Student: The target is a DUF4468 domain-containing protein from Mucilaginibacter.

Target sequence: MQKIHIRYLFFTLCILMPLVNYAQQDTTRIPIPMKNGKIYYEQTFASSKGKSELFELAGKWFASTFPDEPQALYKADKATGQITGTGMFKVITSNTGNYYWLKFDVAITVTDAGCFVTIGNYYEKPIEKGISNQYSKISYRWWDYRQGHPWSAEDKTLFNGLNQNTLQVISSFKQSINQ

Starting minibinder: QAFPPMSPEEVEAFYDEMDALEPLAITREQVARLRRALDESVGTPMAPRVREVLHKYYVARDRADQ

Modelled complex:
Amino acid sequence: MQKIHIRYLFFTLCILMPLVNYAQQDTTRIPIPMKNGKIYYEQTFASSKGKSELFELAGKWFASTFPDEPQALYKADKATGQITGTGMFKVITSNTGNYYWLKFDVAITVTDAGCFVTIGNYYEKPIEKGISNQYSKISYRWWDYRQGHPWSAEDKTLFNGLNQNTLQVISSFKQSINQ
Amino acid sequence: QAFPPMSPEEVEAFYDEMDALEPLAITREQVARLRRALDESVGTPMAPRVREVLHKYYVARDRADQ
């Protein structure tokens, strides 16, 4: 039986008072990978295509995946096999239409054996009338979210969306280099 | 501890109090309470205002750490 209903039945059925900290329950934990306390994704992909072909595929993936990021927003160094730049996606956080832009660093290392992808250093920008058009580090919100208080549905939706969209970005990279 | 639910009037009063503070004067406990107020104001004109105060705080924290 679901135990989260304690908060939802407060006004009408206030009989379940013992579990006041249910924001600390499993429904508030999102399996987001971390490095040094910060959100950080990494993945290695083995491939037999060779460095030159993989580098070309990775560059095309980067350009097609982040169309609002012209080539000036990423650097590609064929000699070292390094591609670095900024990725972005939206996370819708309410049924009233507000959303956040998330931007983050993407780094790809291409070798003859495959690709190594890292994603981290997230910034957030809420998009809504009357709110400033400035980014802030998500690490401040992420730390506050993890402190075990019962929290806004918006925070949960934002971090769920961050995770799901990042995994989709990584999956699309895998698909592109396997072409 | 869990924050008790706020009425719409209490949310508005809490917003006015928080909006009058310099962003970095807002304590972490008050930030947690603002995040609760955001849930309690969903679908009302107060939700974007509460979100604005939270955003100002996070931007100010980011700038102060640079």
């Amino acid at each position: 039986m679901q135990k989260i209903h304690i908060r939802y039945l407060f006004f009408t059925l206030c009989i379940l008072m013992p579990l006041v900290n249910y924001a600390q329950q499993d429904t508030t934990r999102i399996p987001i990978p971390m490095k040094n306390g910060k959100i950080y994704y990494e993945q290695t992909f083995a491939s037999s295509k060779g460095k030159s072909e993989l580098f070309e595929l990775a560059g095309k993936w980067f350009a097609s995946t982040f169309p609002d990021e012209p080539q000036a927003l990423y650097k590609a160094d064929k000699a070292t096999g390094q591609i670095t730049g900024t990725g972005m996606f939206k996370v819708i956080t309410s049924n009233t239409g507000n959303y956040y832009w998330l931007k983050f660093d993407v780094a790809i290392t291409v070798t003859d054996a495959g690709c190594f992808v890292t994603i981290g250093n997230y910034y957030e920008k809420p998009i809504e009338k009357g709110i400033s058009n400035q980014y802030s580090k998500i690490s401040y919100r992420w730390w506050d979210y993890r402190q075990g208080h019962p929290w806004s549905a918006e925070d949960k939706t934002l971090f769920n969306g961050l995770n799901q969209n990042t995994l989709q970005v990584i999956s699309s990279f895998k698909q592109s280099i396997n072409q | 501890q869990a924050f008790p639910p706020m009425s719409p009037e209490e949310v508005e009063a809490f917003y006015d109090e928080m909006d009058a503070l310099e962003p970095l004067a807002i304590t972490r406990e008050q930030v947690a309470r603002l995040r609760r107020a955001l849930d309690e104001s969903v679908g009302t004109p107060m939700a974007p205002r509460v979100r604005e105060v939270l955003h100002k705080y996070y931007v100010a924290r980011d700038r102060a750490d640079q």

Tutor: The structures and binding effects here are all computed, and only experiments could confirm them.

Student: Rate D65E in the binder: helps, hurts, or neutral?

Tutor: It is predicted to hurt. Asp65, on the binder's third helix, lies against target Tyr140 and hydrogen-bonds to it. Glu keeps the contact but loses the bond, perhaps because the extra carbon misplaces its carboxylate. Binder Arg28 and Ala32 also lose touch with target Trp143 and His149.

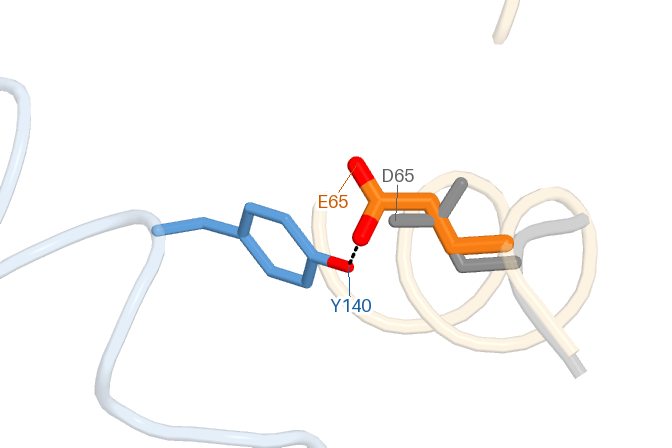
D65E beside target Tyr140, with the old side chain gray, the new one orange and target residues blue. Only one of the repeated predictions is pictured each time, with dashes for its possible hydrogen bonds; the text follows the consensus of the predictions, so the two can differ.

Student: Assume R63A is introduced. Is binding predicted to drop?

Tutor: Yes, it's predicted to drop. Binder Arg63, on the third helix, only grazes target Gln134, and Ala makes no lasting contact. So small a change in contacts doesn't explain the loss.

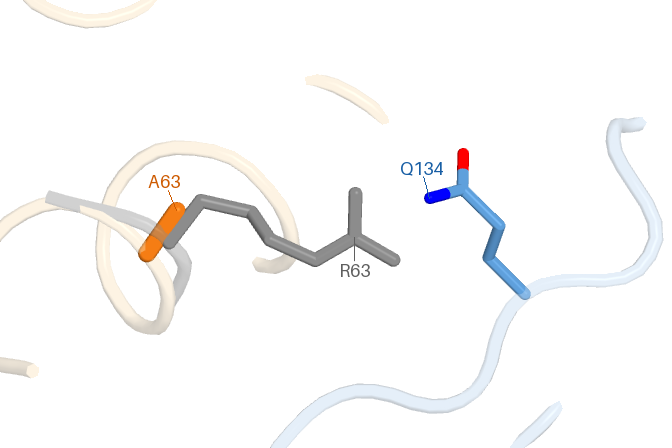
R63A near target Gln134.

Student: Is the variant with D39S, H55V and Y58E better, worse, or the same as the reference, our best design so far?

Tutor: Far worse, with no reliable binding pose predicted. In the reference, binder Asp39 on the second helix hydrogen-bonds to the backbone of target Ala153. On the third helix, His55 hydrogen-bonds to target Ser132 and Gln134, while Tyr58 rests against target Tyr140 and Arg141. The replacements probably can't reproduce these contacts, but no single mutation can be blamed.

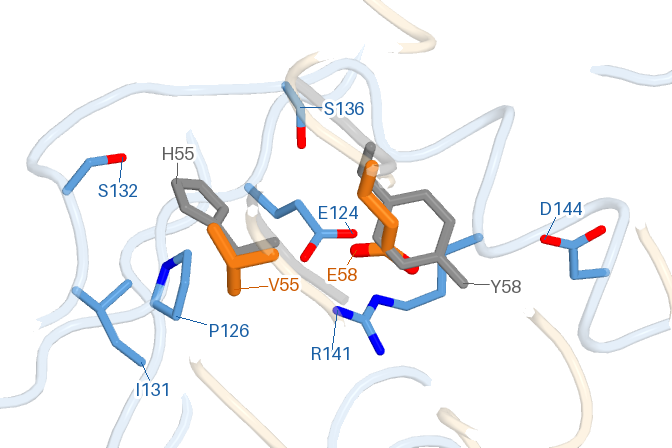
H55V and Y58E overlaid on the reference pose, near target Pro126, Ile131, Ser132, Arg141 and Asp144.

Student: Predict the effect of R51F on complex formation.

Tutor: Complex formation is predicted to be disfavoured. Binder Arg51, on the third helix, forms salt bridges with target Glu128 and Glu154. Phe has no charge to offer them, which may be why the binder adopts another pose, with the ring against target Arg141, Tyr145 and Arg146.

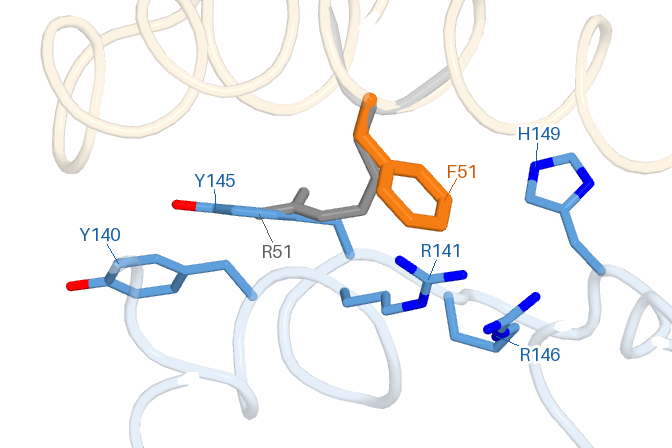
R51F with the old binder overlaid on the new pose, near target Arg141, Tyr145 and Arg146.

Student: How do P5N, V59A and D62Y rate together: helpful, harmful, or neutral?

Tutor: Very harmful in the prediction, which finds no convincing pose. Binder Pro5 sits in a loop with no stable target contact. On the third helix, Val59 touches target Gln134, and Asp62 fits against target Ser136, Lys137 and Tyr140. Shrinking one and swapping the other's charge for a bulky ring could spoil that fit, though this variant can't separate the effects.

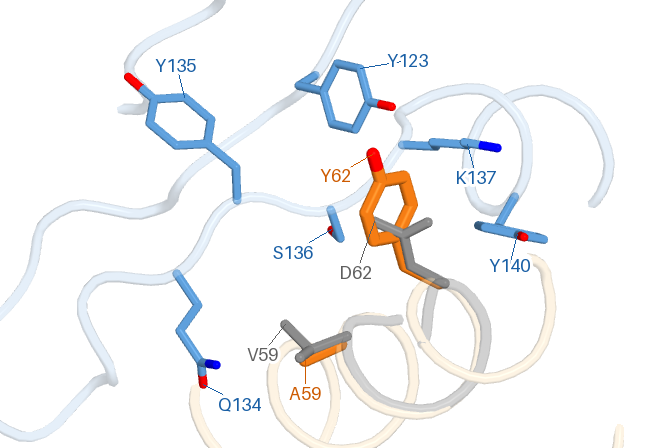
V59A and D62Y overlaid on the reference pose, near target Gln134, Ser136, Lys137 and Tyr140.

Student: Suppose we introduce H55S. Is binding expected to drop?

Tutor: Yes, a drop is predicted. Binder His55 nestles against target Pro126 and Ile131, hydrogen-bonding to Ser132 and the Gln134 backbone. Ser is polar too, but seems too short, merely brushing Pro126 and Ser132. Binder Arg63 gains a hydrogen bond to target Gln134, while binder Arg35 comes close to the like-charged target Arg141.

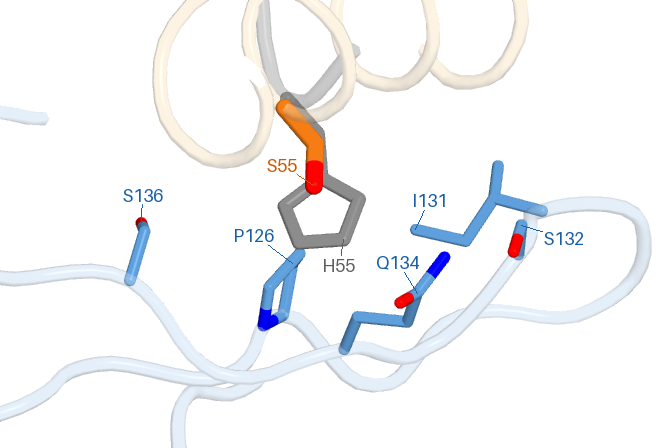
H55S among target Pro126, Ile131, Ser132 and Gln134.

Student: Is A32L better, worse, or the same as the reference for binding?

Tutor: Worse, by prediction. Binder Ala32, on the second helix, touches target His149. Leu keeps that contact and reaches target Asp144, but binder Arg28 loses target Trp143. A bulky hydrocarbon may be a poor neighbour for that acid.

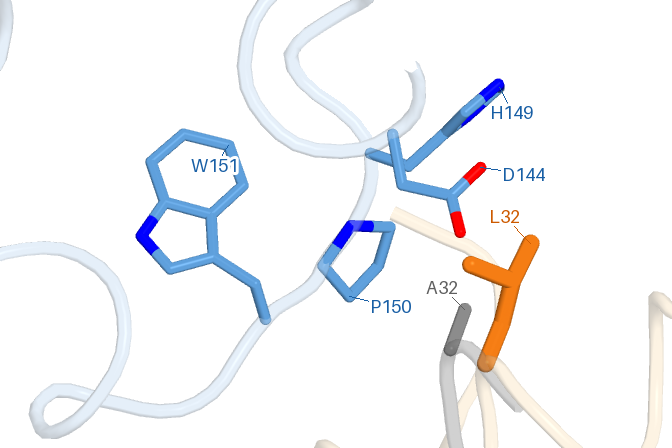
A32L near target Asp144 and His149.

Student: What does R36Q do to complex formation?

Tutor: It is predicted to favour it, so Gln36 enters the reference. At this second-helix position, both Arg and Gln just skim target Pro150. Elsewhere, binder Tyr58 gains a hydrogen bond to target Asp144. Any benefit of removing the charge looks indirect, and the local contacts don't explain it.

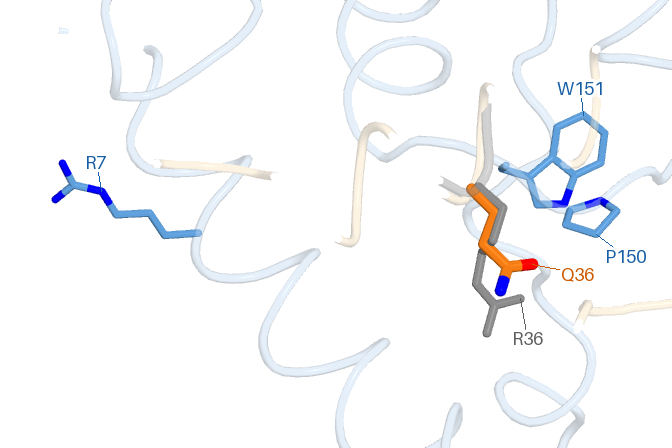
R36Q near target Pro150 and Trp151.

Student: Rate A32V, Y58D and Q66K together: do they help, hurt, or change nothing?

Tutor: They are predicted to hurt badly, leaving no dependable pose. Binder Ala32 touches target His149, while the terminal Gln66 has no regular partner. Asp58 gives up the ring that lies against target Tyr140 and Arg141, and replaces a hydrogen-bond donor to target Asp144 with a like charge. That is a plausible cause, but it isn't isolated.

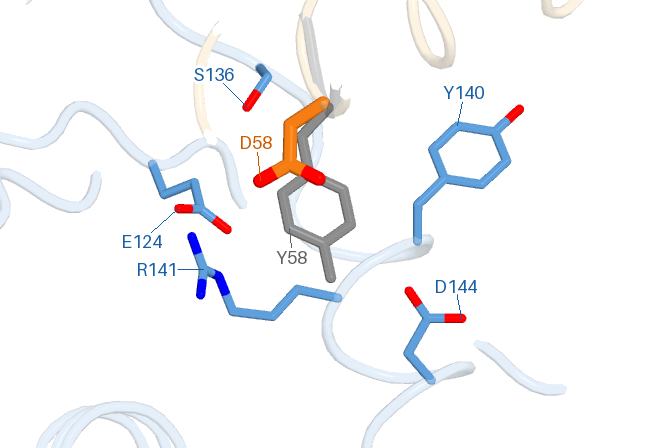
Y58D overlaid on the reference pose, near target Tyr140, Arg141 and Asp144.

Student: Assume Q36Y, R51K and E52D are introduced. Is binding predicted to drop?

Tutor: Yes, predicted to drop sharply. Binder Tyr36 loses the faint contact with target Pro150. Yet Lys51 keeps the salt bridges to target Glu128 and Glu154, and Asp52, whose predecessor grazes target Gly130 and Ile131, gains a hydrogen bond to the target Ser132 backbone.

The losses are mostly elsewhere. Binder His55 touches Ser132 but drops a hydrogen bond to it, and binder Asp39 and Pro48 no longer press against target Ala153 and Glu128. Keeping the charges doesn't guarantee the surrounding fit, though which mutation is responsible is unclear.

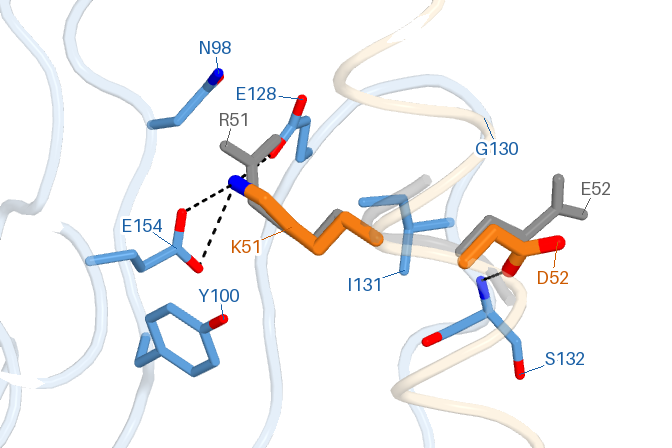
R51K and E52D near target Glu128, Ile131, Ser132 and Glu154.

Student: Does R51V bind better than the reference, worse, or the same?

Tutor: Far worse in the prediction, with no credible pose. Binder Arg51 lies along target Asn98 and Ile131 while bridging Glu128 and Glu154. Val, like Phe, is uncharged and can't pair with those acids, and it also lacks Arg's reach.

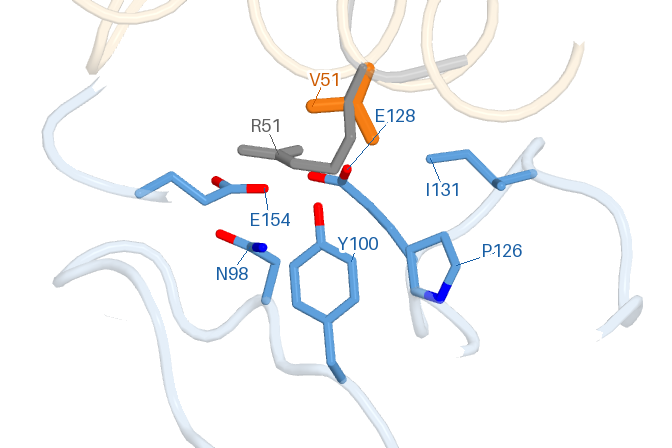
R51V overlaid on the reference pose, near target Asn98, Glu128, Ile131 and Glu154.

Student: Predict the effect of P48T on complex formation.

Tutor: Complex formation is predicted to be favoured, and Thr48 joins Gln36 in the reference. Binder Pro48, early in the third helix, simply rests against target Glu128. Thr adds a hydrogen bond to that residue and contacts target Ile131, so its pairing of a hydroxyl with a methyl seems to suit this spot. Binder His55 also settles against target Ser132, although binder Arg51 leaves target Asn98 and Tyr58 loses its bond to target Asp144.

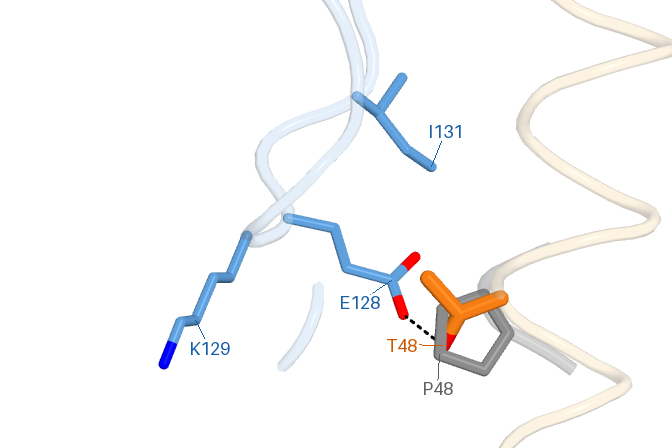
P48T near target Glu128, Lys129 and Ile131.

Student: Rate Q1M: helps, hurts, or neutral?

Tutor: It is predicted to be about neutral, so Gln1 stays. At the binder's tip, Gln grazes target Gly148 and Pro150. Met forms a backbone-to-backbone hydrogen bond with Gly148, but a bond from a presumably mobile chain end may be worth little.

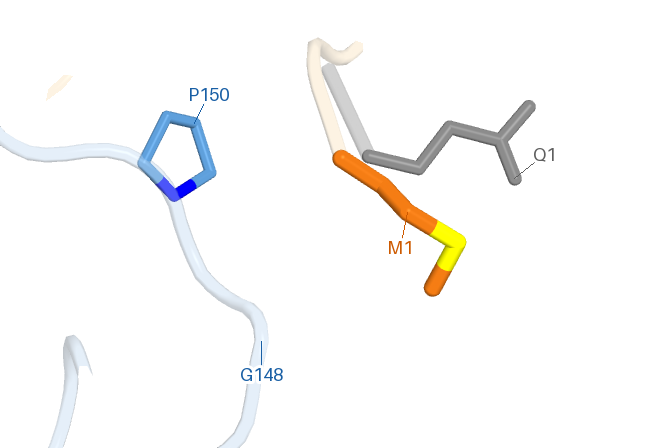
Q1M near target Gly148 and Pro150.

Student: With R35L in place, is binding expected to drop?

Tutor: Yes, a steep drop is predicted, and no trustworthy pose emerges. Binder Arg35 forms a salt bridge from the second helix to target Asp155. Leu can't, which suggests this charge pair helps hold the helix in place.

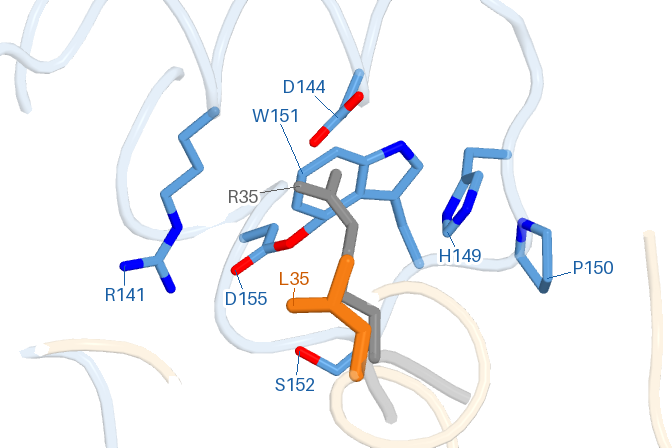
R35L overlaid near target Asp144, Trp151 and Asp155.

Student: Is V59A alone better, worse, or the same as the reference?

Tutor: Far worse, by prediction. Binder Val59 sits against target Gln134, whereas Ala only brushes target Ser136. Binder His55 loses a hydrogen bond to target Ser132, Asp62 loses contact with target Tyr140, and Asp65 loses its bond to that ring. Binder Tyr57 engages Tyr140 instead. Val's branched bulk may keep the third helix seated, and losing it could have contributed to the earlier result with P5N and D62Y.

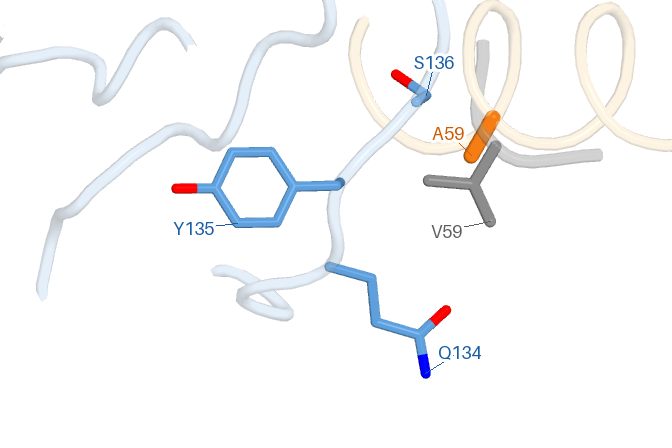
V59A near target Gln134, Tyr135 and Ser136.

Student: Predict the combined effect of A2P, E9A and V53I on complex formation.

Tutor: It is predicted to be favoured, and all three are kept. These binder positions, in the opening loop, first helix and third helix, make no lasting target contact before or after. Elsewhere, binder Arg35 gains contact with target Trp151, Tyr58 regains its hydrogen bond to target Asp144, and Asp62 bonds to the target Lys137 backbone, while Ala32 leaves target His149. A subtle change in the binder's own structure might account for this, but no one mutation can take the credit.

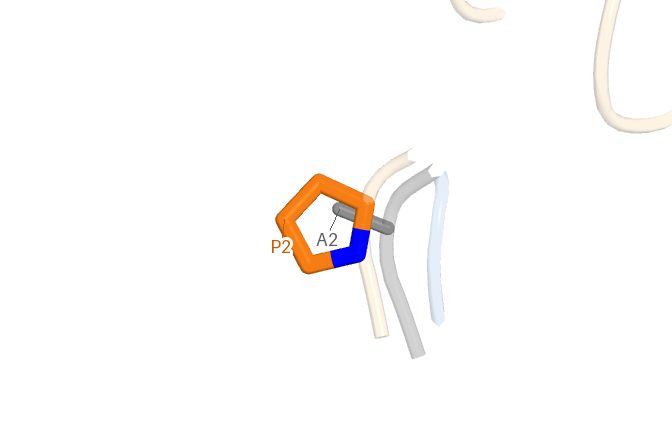
A2P, with no target residue close enough to be drawn.

Student: Which design is best overall?

Tutor: The one carrying A2P, E9A, R36Q, P48T and V53I. It is predicted to bind far better than the start, with a confidently modelled interface.

Final sequence: QPFPPMSPAEVEAFYDEMDALEPLAITREQVARLRQALDESVGTPMATRVREILHKYYVARDRADQ

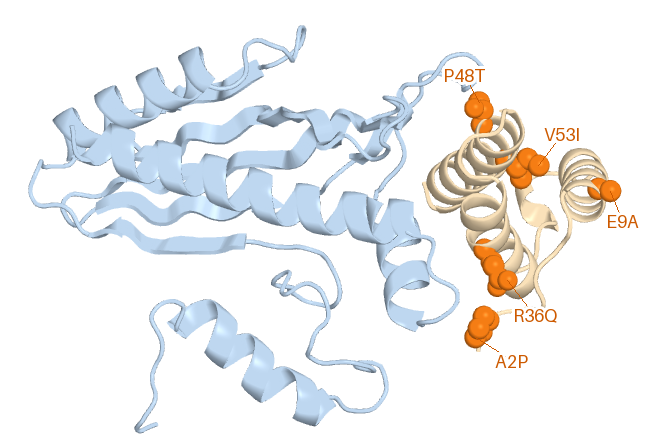
The final complex, with the target pale blue, the binder pale orange and side chains that differ from the start as orange spheres.

Student: What does this target want from a binder?

Tutor: The predictions favour long, positive side chains facing its acids: binder Arg35 at target Asp155, and Arg51 between target Glu128 and Glu154. Nearby, they favour a small hydrogen-bond donor, binder Thr48, at Glu128.

Along the third helix, they favour His55's polar ring at the target loop around Ser132, Val59's branched side chain against target Gln134, and the short acid Asp65 at target Tyr140. Binder Tyr58 and Asp62 also meet Tyr140, and Asp39 bonds to the target Ala153 backbone, though those three are changed only in combinations. At the edge, the predictions prefer Ala to Leu at binder position 32, Gln to Arg at 36, and Arg to Ala at 63.

They argue against hydrophobic replacements at binder positions 35 and 51, shrinking 55 or 59, and lengthening 65. An added contact alone is no assurance of better predicted binding, so the fit of the whole interface needs checking.